# Nanobody design against a TACO1/YebC-like protein

A phenylalanine on a helical stretch of the target sits at the centre of this site, surrounded by nanobody side chains. The target is a TACO1/YebC-like second and third domain-containing protein, and its sequence here may cover only one domain. All structures and binding outcomes below come from computation, not measurement.

Target: MPADNIKRNIDKATGNLEGVTYEEIRYEGYGVGGAAVMIDTMTDNKVRTVAEIRHILSKNGGNLGTDGSVAFQFQHCGQFFFAPGTDENKLMEVALEAGAQDVIVHDDGSQEVLCAPNDFEAIQTAFAQAGLKAELAQITMRAENTIELSEEEAQKMQKLLDALEEQDDVQDVYHNAELDV

Starting nanobody: EVQLVESGGGLVQPGGSLRLSCAASGVTSDDNLMGWFRQAPGKGREFVATHYITSDGGRTNYADSVKGRFTISRDNAGNSVYLQMNSLRAEDTAVYYCLFAYKDPRYPGNYIKYWGQGTQVTVSS

A model of the two together, with the target as the first chain:
């Protein structure tokens, strides 16, 4: 990654670019197959950013929605994924004692722990102290309802997501499509 | 606790119409969302339409696949939502679920959501 791009992204995240004020704007819309899509941006020019996002969505089988159109389909939370074979009883005890909101055992034996964003660091510390290592730990917008896409739709959806992620103004993209094959 | 009761499903021929109704009880939220999702066999729940009530007025959203054919509306009290489905097609066959949602006051940015038990819509000649 070029050094100029790294420094610019840091300045955008902090709002410290000279003579420019950056604004956080969330866009909501639909992707391939009507999948819900939520796009977090950091931009100094919202007219340019919305035009770029609308174009990408329209070109790739989606469309831009209105504020609030898909937000209810997502939950802002801390999220931890654990591999199958992780000690379920130990994980449950540590997670609940540390204040987790939910512990979900998935069909493949993997486990997911959900928490309020404010509790994320404390719960992550509790897991580390108990010797429990998450495969993934993040604060995210988690989709509760997912939509299955055909193999062709999933490929188109991945192209849509890639195009959004390539935009300089886009920080995060969330969606409810099932893309695993 | 919120309870949702859907009605109005049934068997209809292609090109026909149905009107779905959903009544919410146990709810007094001023700002809320009601809407419809549908689920065909072997698929996840697909967004159909939503109607928001806020202090600034109501807003509607539709999936592209139903725009111009389906109309979502609310009664004056806001406790019931309706889906008028016109020009029905075979691909509209699904179980239609009513949704009621409002912002969770404990966790800003999150929603409390309630789902109905669903009503079957079958479009077949």
């Amino acid at each position: 990654m070029p050094a100029d791009n790294i420094k610019r992204n840091i300045d955008k995240a902090t709002g410290n670019l000279e003579g420019v004020t950056y604004e956080e704007i969330r866009y909501e819309g639909y992707g391939v197959g009507g999948a819900a899509v939520m796009i977090d941006t950091m931009t100094d020019n919202k007219v340019r950013t919305v035009a770029e996002i609308r174009h990408i969505l329209s070109k790739n089988g989606g469309n831009l929605g209105t504020d609030g159109s898909v937000a209810f389909q997502f939950q802002h939370c801390g999220q931890f994924f654990f591999a199958p074979g992780t000690d379920e009883n130990k994980l449950m005890e540590v997670a609940l004692e540390a204040g987790a909101q939910d512990v979900i055992v998935h069909d493949d034996g993997s486990q997911e722990v959900l928490c309020a964003p404010n509790d994320f660091e404390a719960i992550q510390t509790a897991f580390a102290q108990a010797g429990l290592k998450a495969e993934l730990a993040q604060i995210t917008m988690r989709a509760e309802n997912t939509i299955e896409l055909s193999e062709e739709e999933a490929q188109k959806m991945q192209k849509l997501l890639d195009a959004l992620e390539e935009q300089d103004d886009v920080q995060d993209v969330y969606h409810n499509a099932e893309l695993d094959v | 606790e919120v309870q949702l009761v859907e009605s109005g499903g049934g068997l209809v021929q292609p090109g026909g119409s149905l009107r779905l109704s959903c009544a919410a009880s146990g709810v007094t939220s001023d700002d809320n969302l009601m809407g419809w999702f549908r689920q065909a066999p072997g698929k996840g729940r697909e967004f159909v339409a939503t109607h928001y009530i806020t202090s600034d007025g109501g807003r509607t959203n539709y999936a592209d696949s139903v725009k111009g054919r389906f109309t979502i509306s609310r009664d004056n009290a806001g406790n019931s939502v309706y889906l008028q489905m016109n020009s029905l097609r075979a691909e509209d066959t699904a179980v239609y679920y009513c949704l009621f949602a409002y912002k969770d006051p404990r966790y800003p940015g999150n929603y409390i959501k309630y789902w109905g038990q669903g009503t079957q819509v079958t479009v077949s000649s």

Numbering is sequential along each chain, with no antibody scheme. At the start, binder L33, F37, T50, L99 and Y111 gather around target F72. Each mutant changes the nanobody and is compared with the baseline, the best design so far.

## The CDR3 loop

Y107→W/N110→D/Y111→L changes residues that touch target A116, Q75/H76 and A71/F72, respectively. The predicted verdict is a badly impaired binder. No reliable pose emerges, so contacts cannot say which change is responsible.

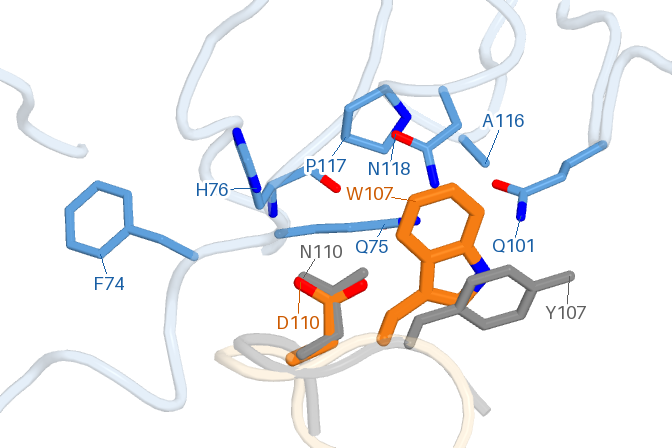
N110→D and Y107→W are overlaid on the earlier pose near target Q75, H76 and A116, with old side chains gray, new ones orange and target residues blue. These views use one predicted model apiece and draw its polar contacts as dashes; the description keeps to bonds found in a majority of the models.

In D30→S/Y107→D/G109→Y, only the old Y107 has a steady partner, target A116. The modelled interaction gains greatly in strength, and this mutant becomes the baseline. Binder D107 hydrogen-bonds to target H76, Y109 lies against target R26 and H76, and S30 makes no steady contact. The added grip around H76 probably explains the gain, though no change is isolated.

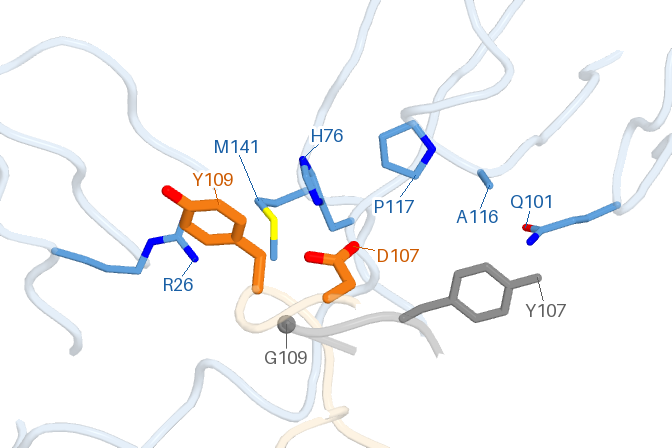
Y107→D and G109→Y are shown with target R26, H76 and A116.

## The helix and its neighbouring strands

L33→R/R59→L/Y111→I/K113→N alters contacts with target F72 at binder positions 33, 111 and 113. It also replaces R59, which bonds to the target D67 backbone, and the charge K113 offers target E144. With these changes, predicted affinity falls sharply. The mutant has no dependable pose; charge beside the phenyl ring and lost polar bonds are both plausible causes.

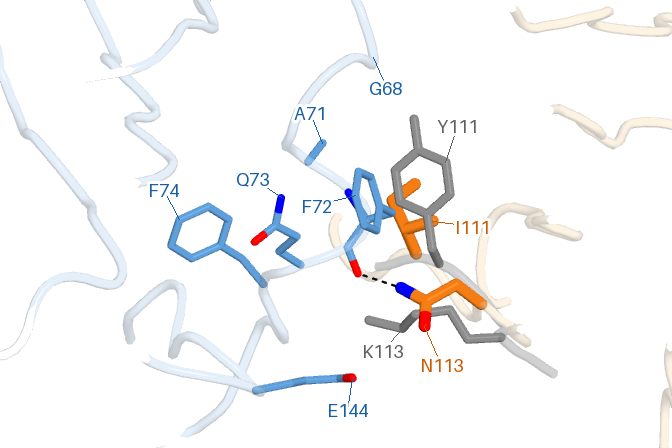
K113→N and Y111→I are shown with target A71, F72 and E144.

L33→V/D107→E/Y109→R changes residues touching target F72, H76 and R26/H76, respectively. The mutant loses predicted affinity. Binder V33 still meets F72, but E107 has no steady partner. Binder R109 forms a salt bridge with target D40 while approaching target R26, whose like charge may offset the benefit.

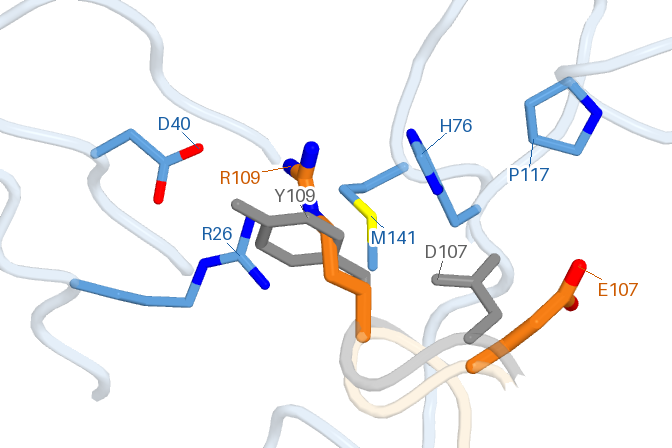
Y109→R and D107→E appear beside target R26, D40 and H76.

## CDR1, CDR2 and the helix

L33→M/Y52→D/R59→Q/Y111→W replaces the partners of target F72, G68, the D67 backbone and A71/F72, in that order. The computed verdict is an impaired binder. Binder M33 and W111 preserve their packing, and Q59 bonds to target T66 instead. Binder D52 has no steady contact and N61 stops resting on target S69, suggesting a looser hold on this loop.

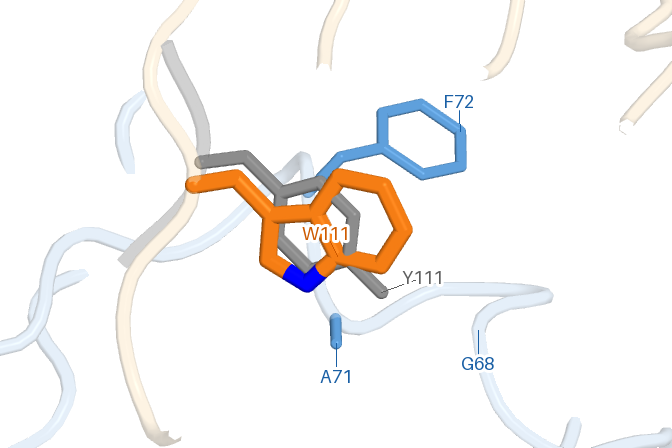
Y111→W is shown with target G68, A71 and F72.

In S29→V/L33→I/Y52→H/G58→S, the old L33 touches target F72 and Y52 touches target G68, while the others lack steady partners. The predicted interaction strengthens, and these changes join the baseline. Binder I33 stays against F72, H52 only grazes target D67 and G68, and V29 and S58 remain without partners. Binder N61 loses its packing on target S69 here too, so that contact seems dispensable. The contacts do not explain the gain.

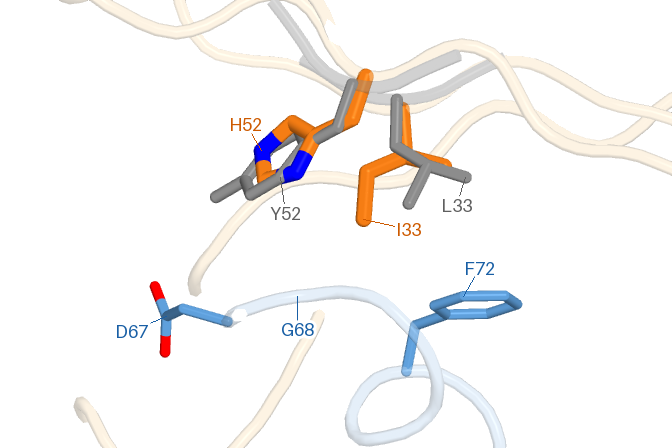
L33→I and Y52→H appear with target D67, G68 and F72.

## The flanks of the site

H52→Q/D107→S/Y109→F/K113→H changes the lightly engaged H52 and the binder pair holding target H76 and R26. It also replaces K113, which bonds to target E144 and the F72 and F74 backbone. With these introduced, expected affinity drops steeply. Binder Q52 and Y111 gain hydrogen bonds to target D67 and Q75, but S107 disengages and F109 misses R26. Binder H113 loses the F74 bond and trades the salt bridge for a hydrogen bond. These CDR3 losses likely outweigh the additions.

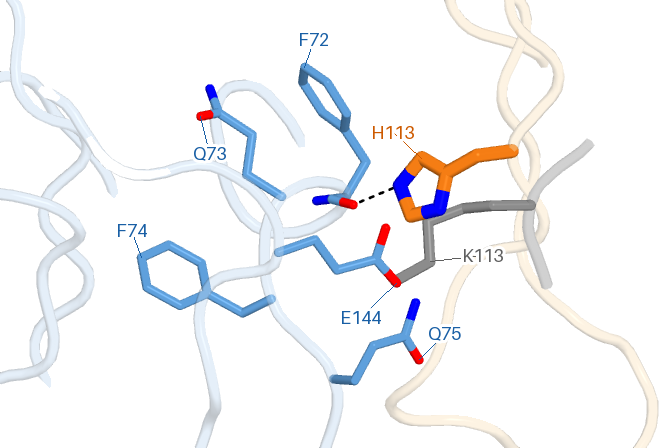
K113→H is shown with target F72, F74 and E144.

H52→R/L99→Y/Y109→L changes residues that brush target D67/G68, press on F72 and cover R26/H76, respectively. The mutant loses much of its predicted affinity. Binder R52 gains a salt bridge to target D67, but L109 keeps only H76. Binder Y99 meets target F72 while T50 loses it, so the larger ring may disturb that pocket.

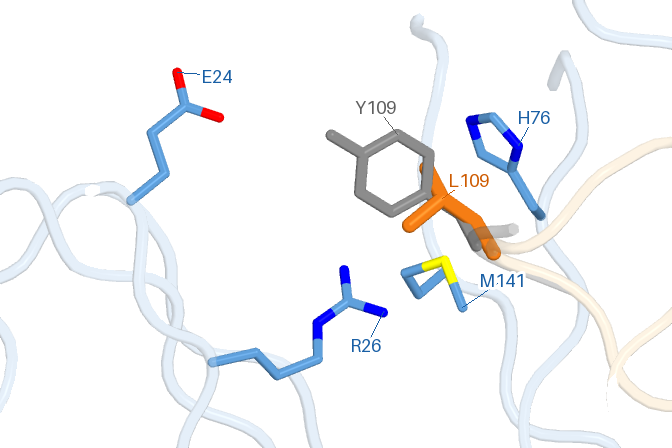
Y109→L appears beside target R26 and H76.

I33→L/H52→Y/D107→Y/Y109→G restores starting residues at positions facing target F72, D67/G68, H76 and R26/H76. The predicted verdict is a much poorer binder. Binder L33 and Y52 regain their original contacts and R45 reaches target N145, but neither Y107 nor G109 holds target H76. Binder K113 also loses its bond to target F74. This again suggests that the D107/Y109 pair matters.

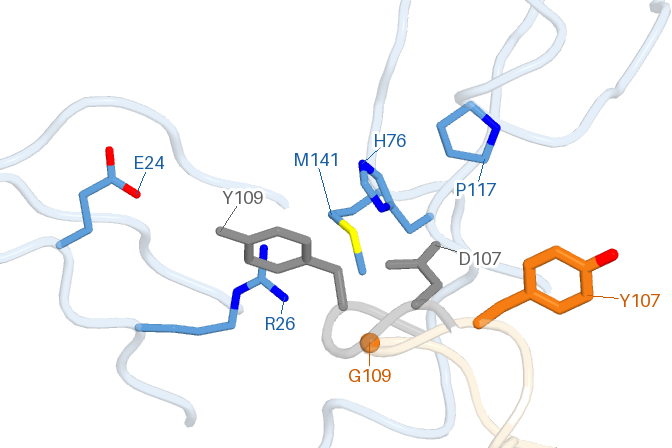
Y109→G and D107→Y are shown with target R26, H76 and M141.

## The pocket around target F72

L99→T/Y109→W/Y111→R replaces side chains lying against target F72, R26/H76 and A71/F72. The modelled interaction is far weaker than the baseline's. No trustworthy pose results, perhaps because threonine and arginine make a poor nonpolar lining for the phenyl ring.

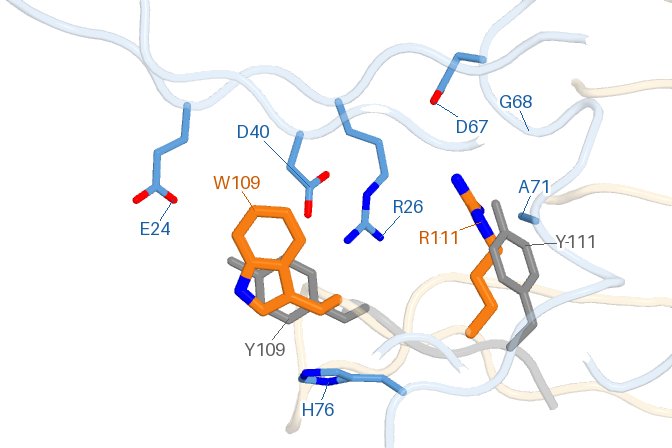
Y109→W and Y111→R appear with target R26, A71 and H76.

I33→W/D107→K/Y111→F changes the partners of target F72, H76 and A71/F72. With these in place, computed affinity falls a long way, and the binding position is uncertain. Tryptophan may crowd the pocket, and lysine cannot accept a hydrogen bond as aspartate can. The effect of removing the tyrosine hydroxyl cannot be separated out.

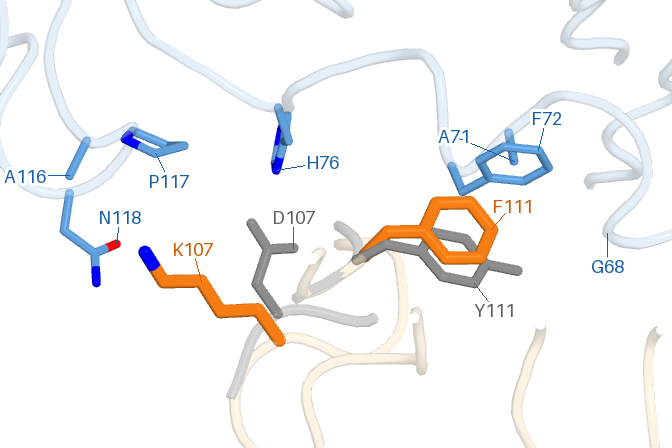
Y111→F and D107→K are overlaid on the earlier pose near target A71, F72 and H76.

In I33→L/A101→S/N110→A/K113→L, the old I33 touches target F72 and A101 skims it. Binder N110 bonds to the target H76 backbone, and K113 to target F72, F74 and E144. The mutant suffers a large loss of predicted affinity and cannot be placed with confidence. Alanine and leucine side chains cannot form polar bonds, which is one possible reason.

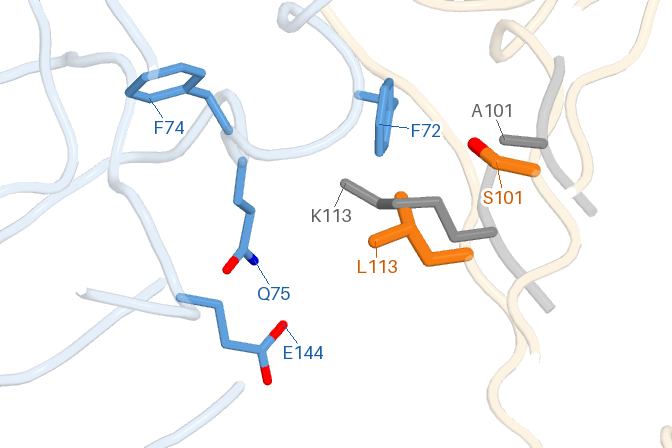
K113→L and A101→S are shown with target F72, F74 and E144.

T50→W/H52→N/L99→V/N110→L changes T50 and L99, both against target F72, along with H52 near target D67/G68 and N110 on target H76. The modelled verdict is a severely impaired binder. Without a credible pose, crowding by W50 and a gap left by V99 are only guesses.

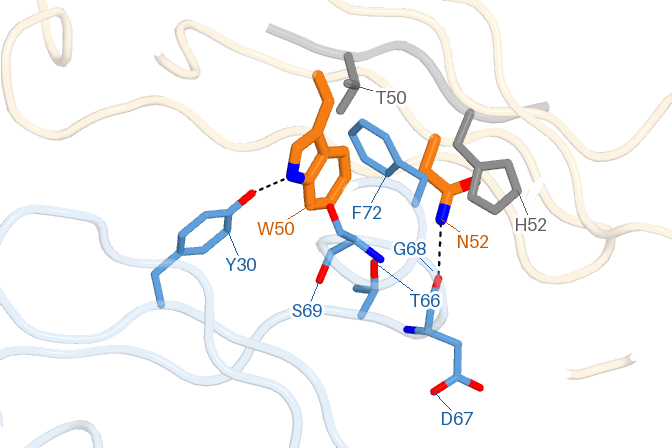
T50→W and H52→N appear with target D67, G68 and F72.

## The strand face at target R26 and H76

In H52→R/Y102→F/Y109→E, the old H52 grazes target D67/G68, Y102 has no steady partner, and Y109 covers target R26/H76. The predicted interaction loses strength against the baseline. Binder R52 bonds to the target D67 backbone, and F102 stays unengaged. Binder E109 keeps H76 and forms a salt bridge with R26, which may only partly replace the broad contact of an aromatic ring.

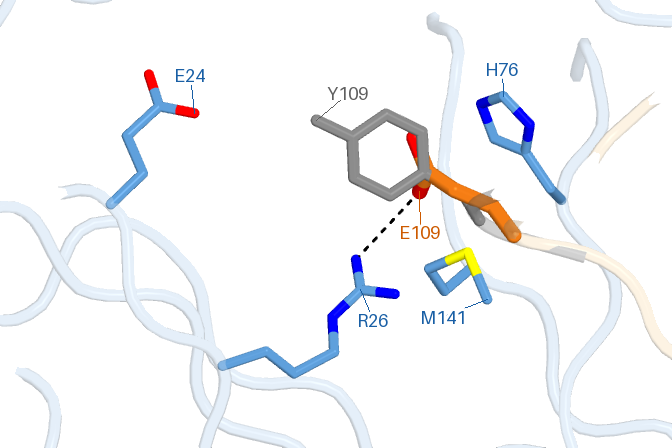
Y109→E is shown with target E24, R26 and H76.

I33→A/T50→V/Y109→P changes I33 and T50, which touch target F72, and Y109, which touches target R26/H76. With these introduced, predicted affinity falls heavily. Binder V50 keeps F72, but A33 no longer holds it. Binder P109 touches only target H76, and D107 stops packing there. Reduced coverage of both patches is the likely cause.

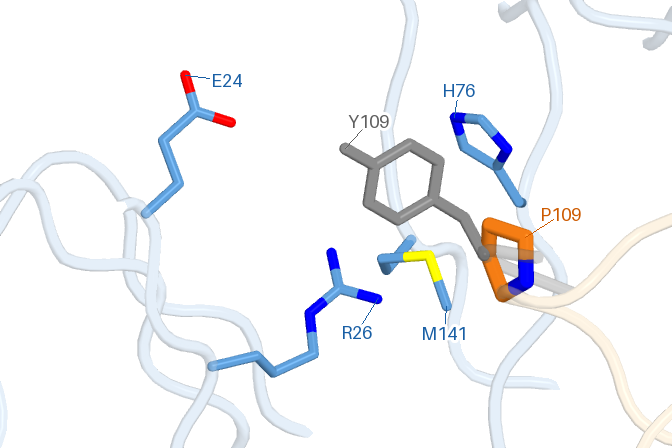
Y109→P appears with target R26, H76 and M141.

## The whole interface

The best design carries S29→V/D30→S/L33→I/Y52→H/G58→S/Y107→D/G109→Y. It is predicted to bind far better than the start, with moderate confidence in the modelled interface.

Final nanobody: EVQLVESGGGLVQPGGSLRLSCAASGVTVSDNIMGWFRQAPGKGREFVATHHITSDGSRTNYADSVKGRFTISRDNAGNSVYLQMNSLRAEDTAVYYCLFAYKDPRDPYNYIKYWGQGTQVTVSS

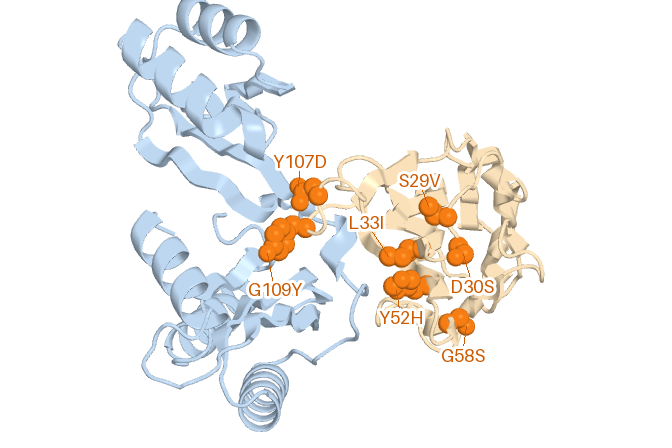
The final complex shows the target in pale blue and the binder in pale orange, with side chains that differ from the start as orange spheres.

Because every mutant combines several changes, preferences at single positions are inferences. The predictions favor a snug, largely nonpolar pocket for target F72, built from binder I33, F37, T50, L99 and Y111. At target H76, they favor a short hydrogen-bonding acid at binder 107, a tyrosine at 109 that also reaches target R26, and N110 bonding to the backbone. They also favor a long, positive side chain at binder 113, where lysine links target E144 with the F72 and F74 backbone.

The predictions argue against adding charge or much bulk to the pocket, hollowing it out, placing positive charge beside target R26, or stripping the polar contacts from CDR3. New bonds from binder position 52 to target D67 do not make up for losses around target F72 and H76.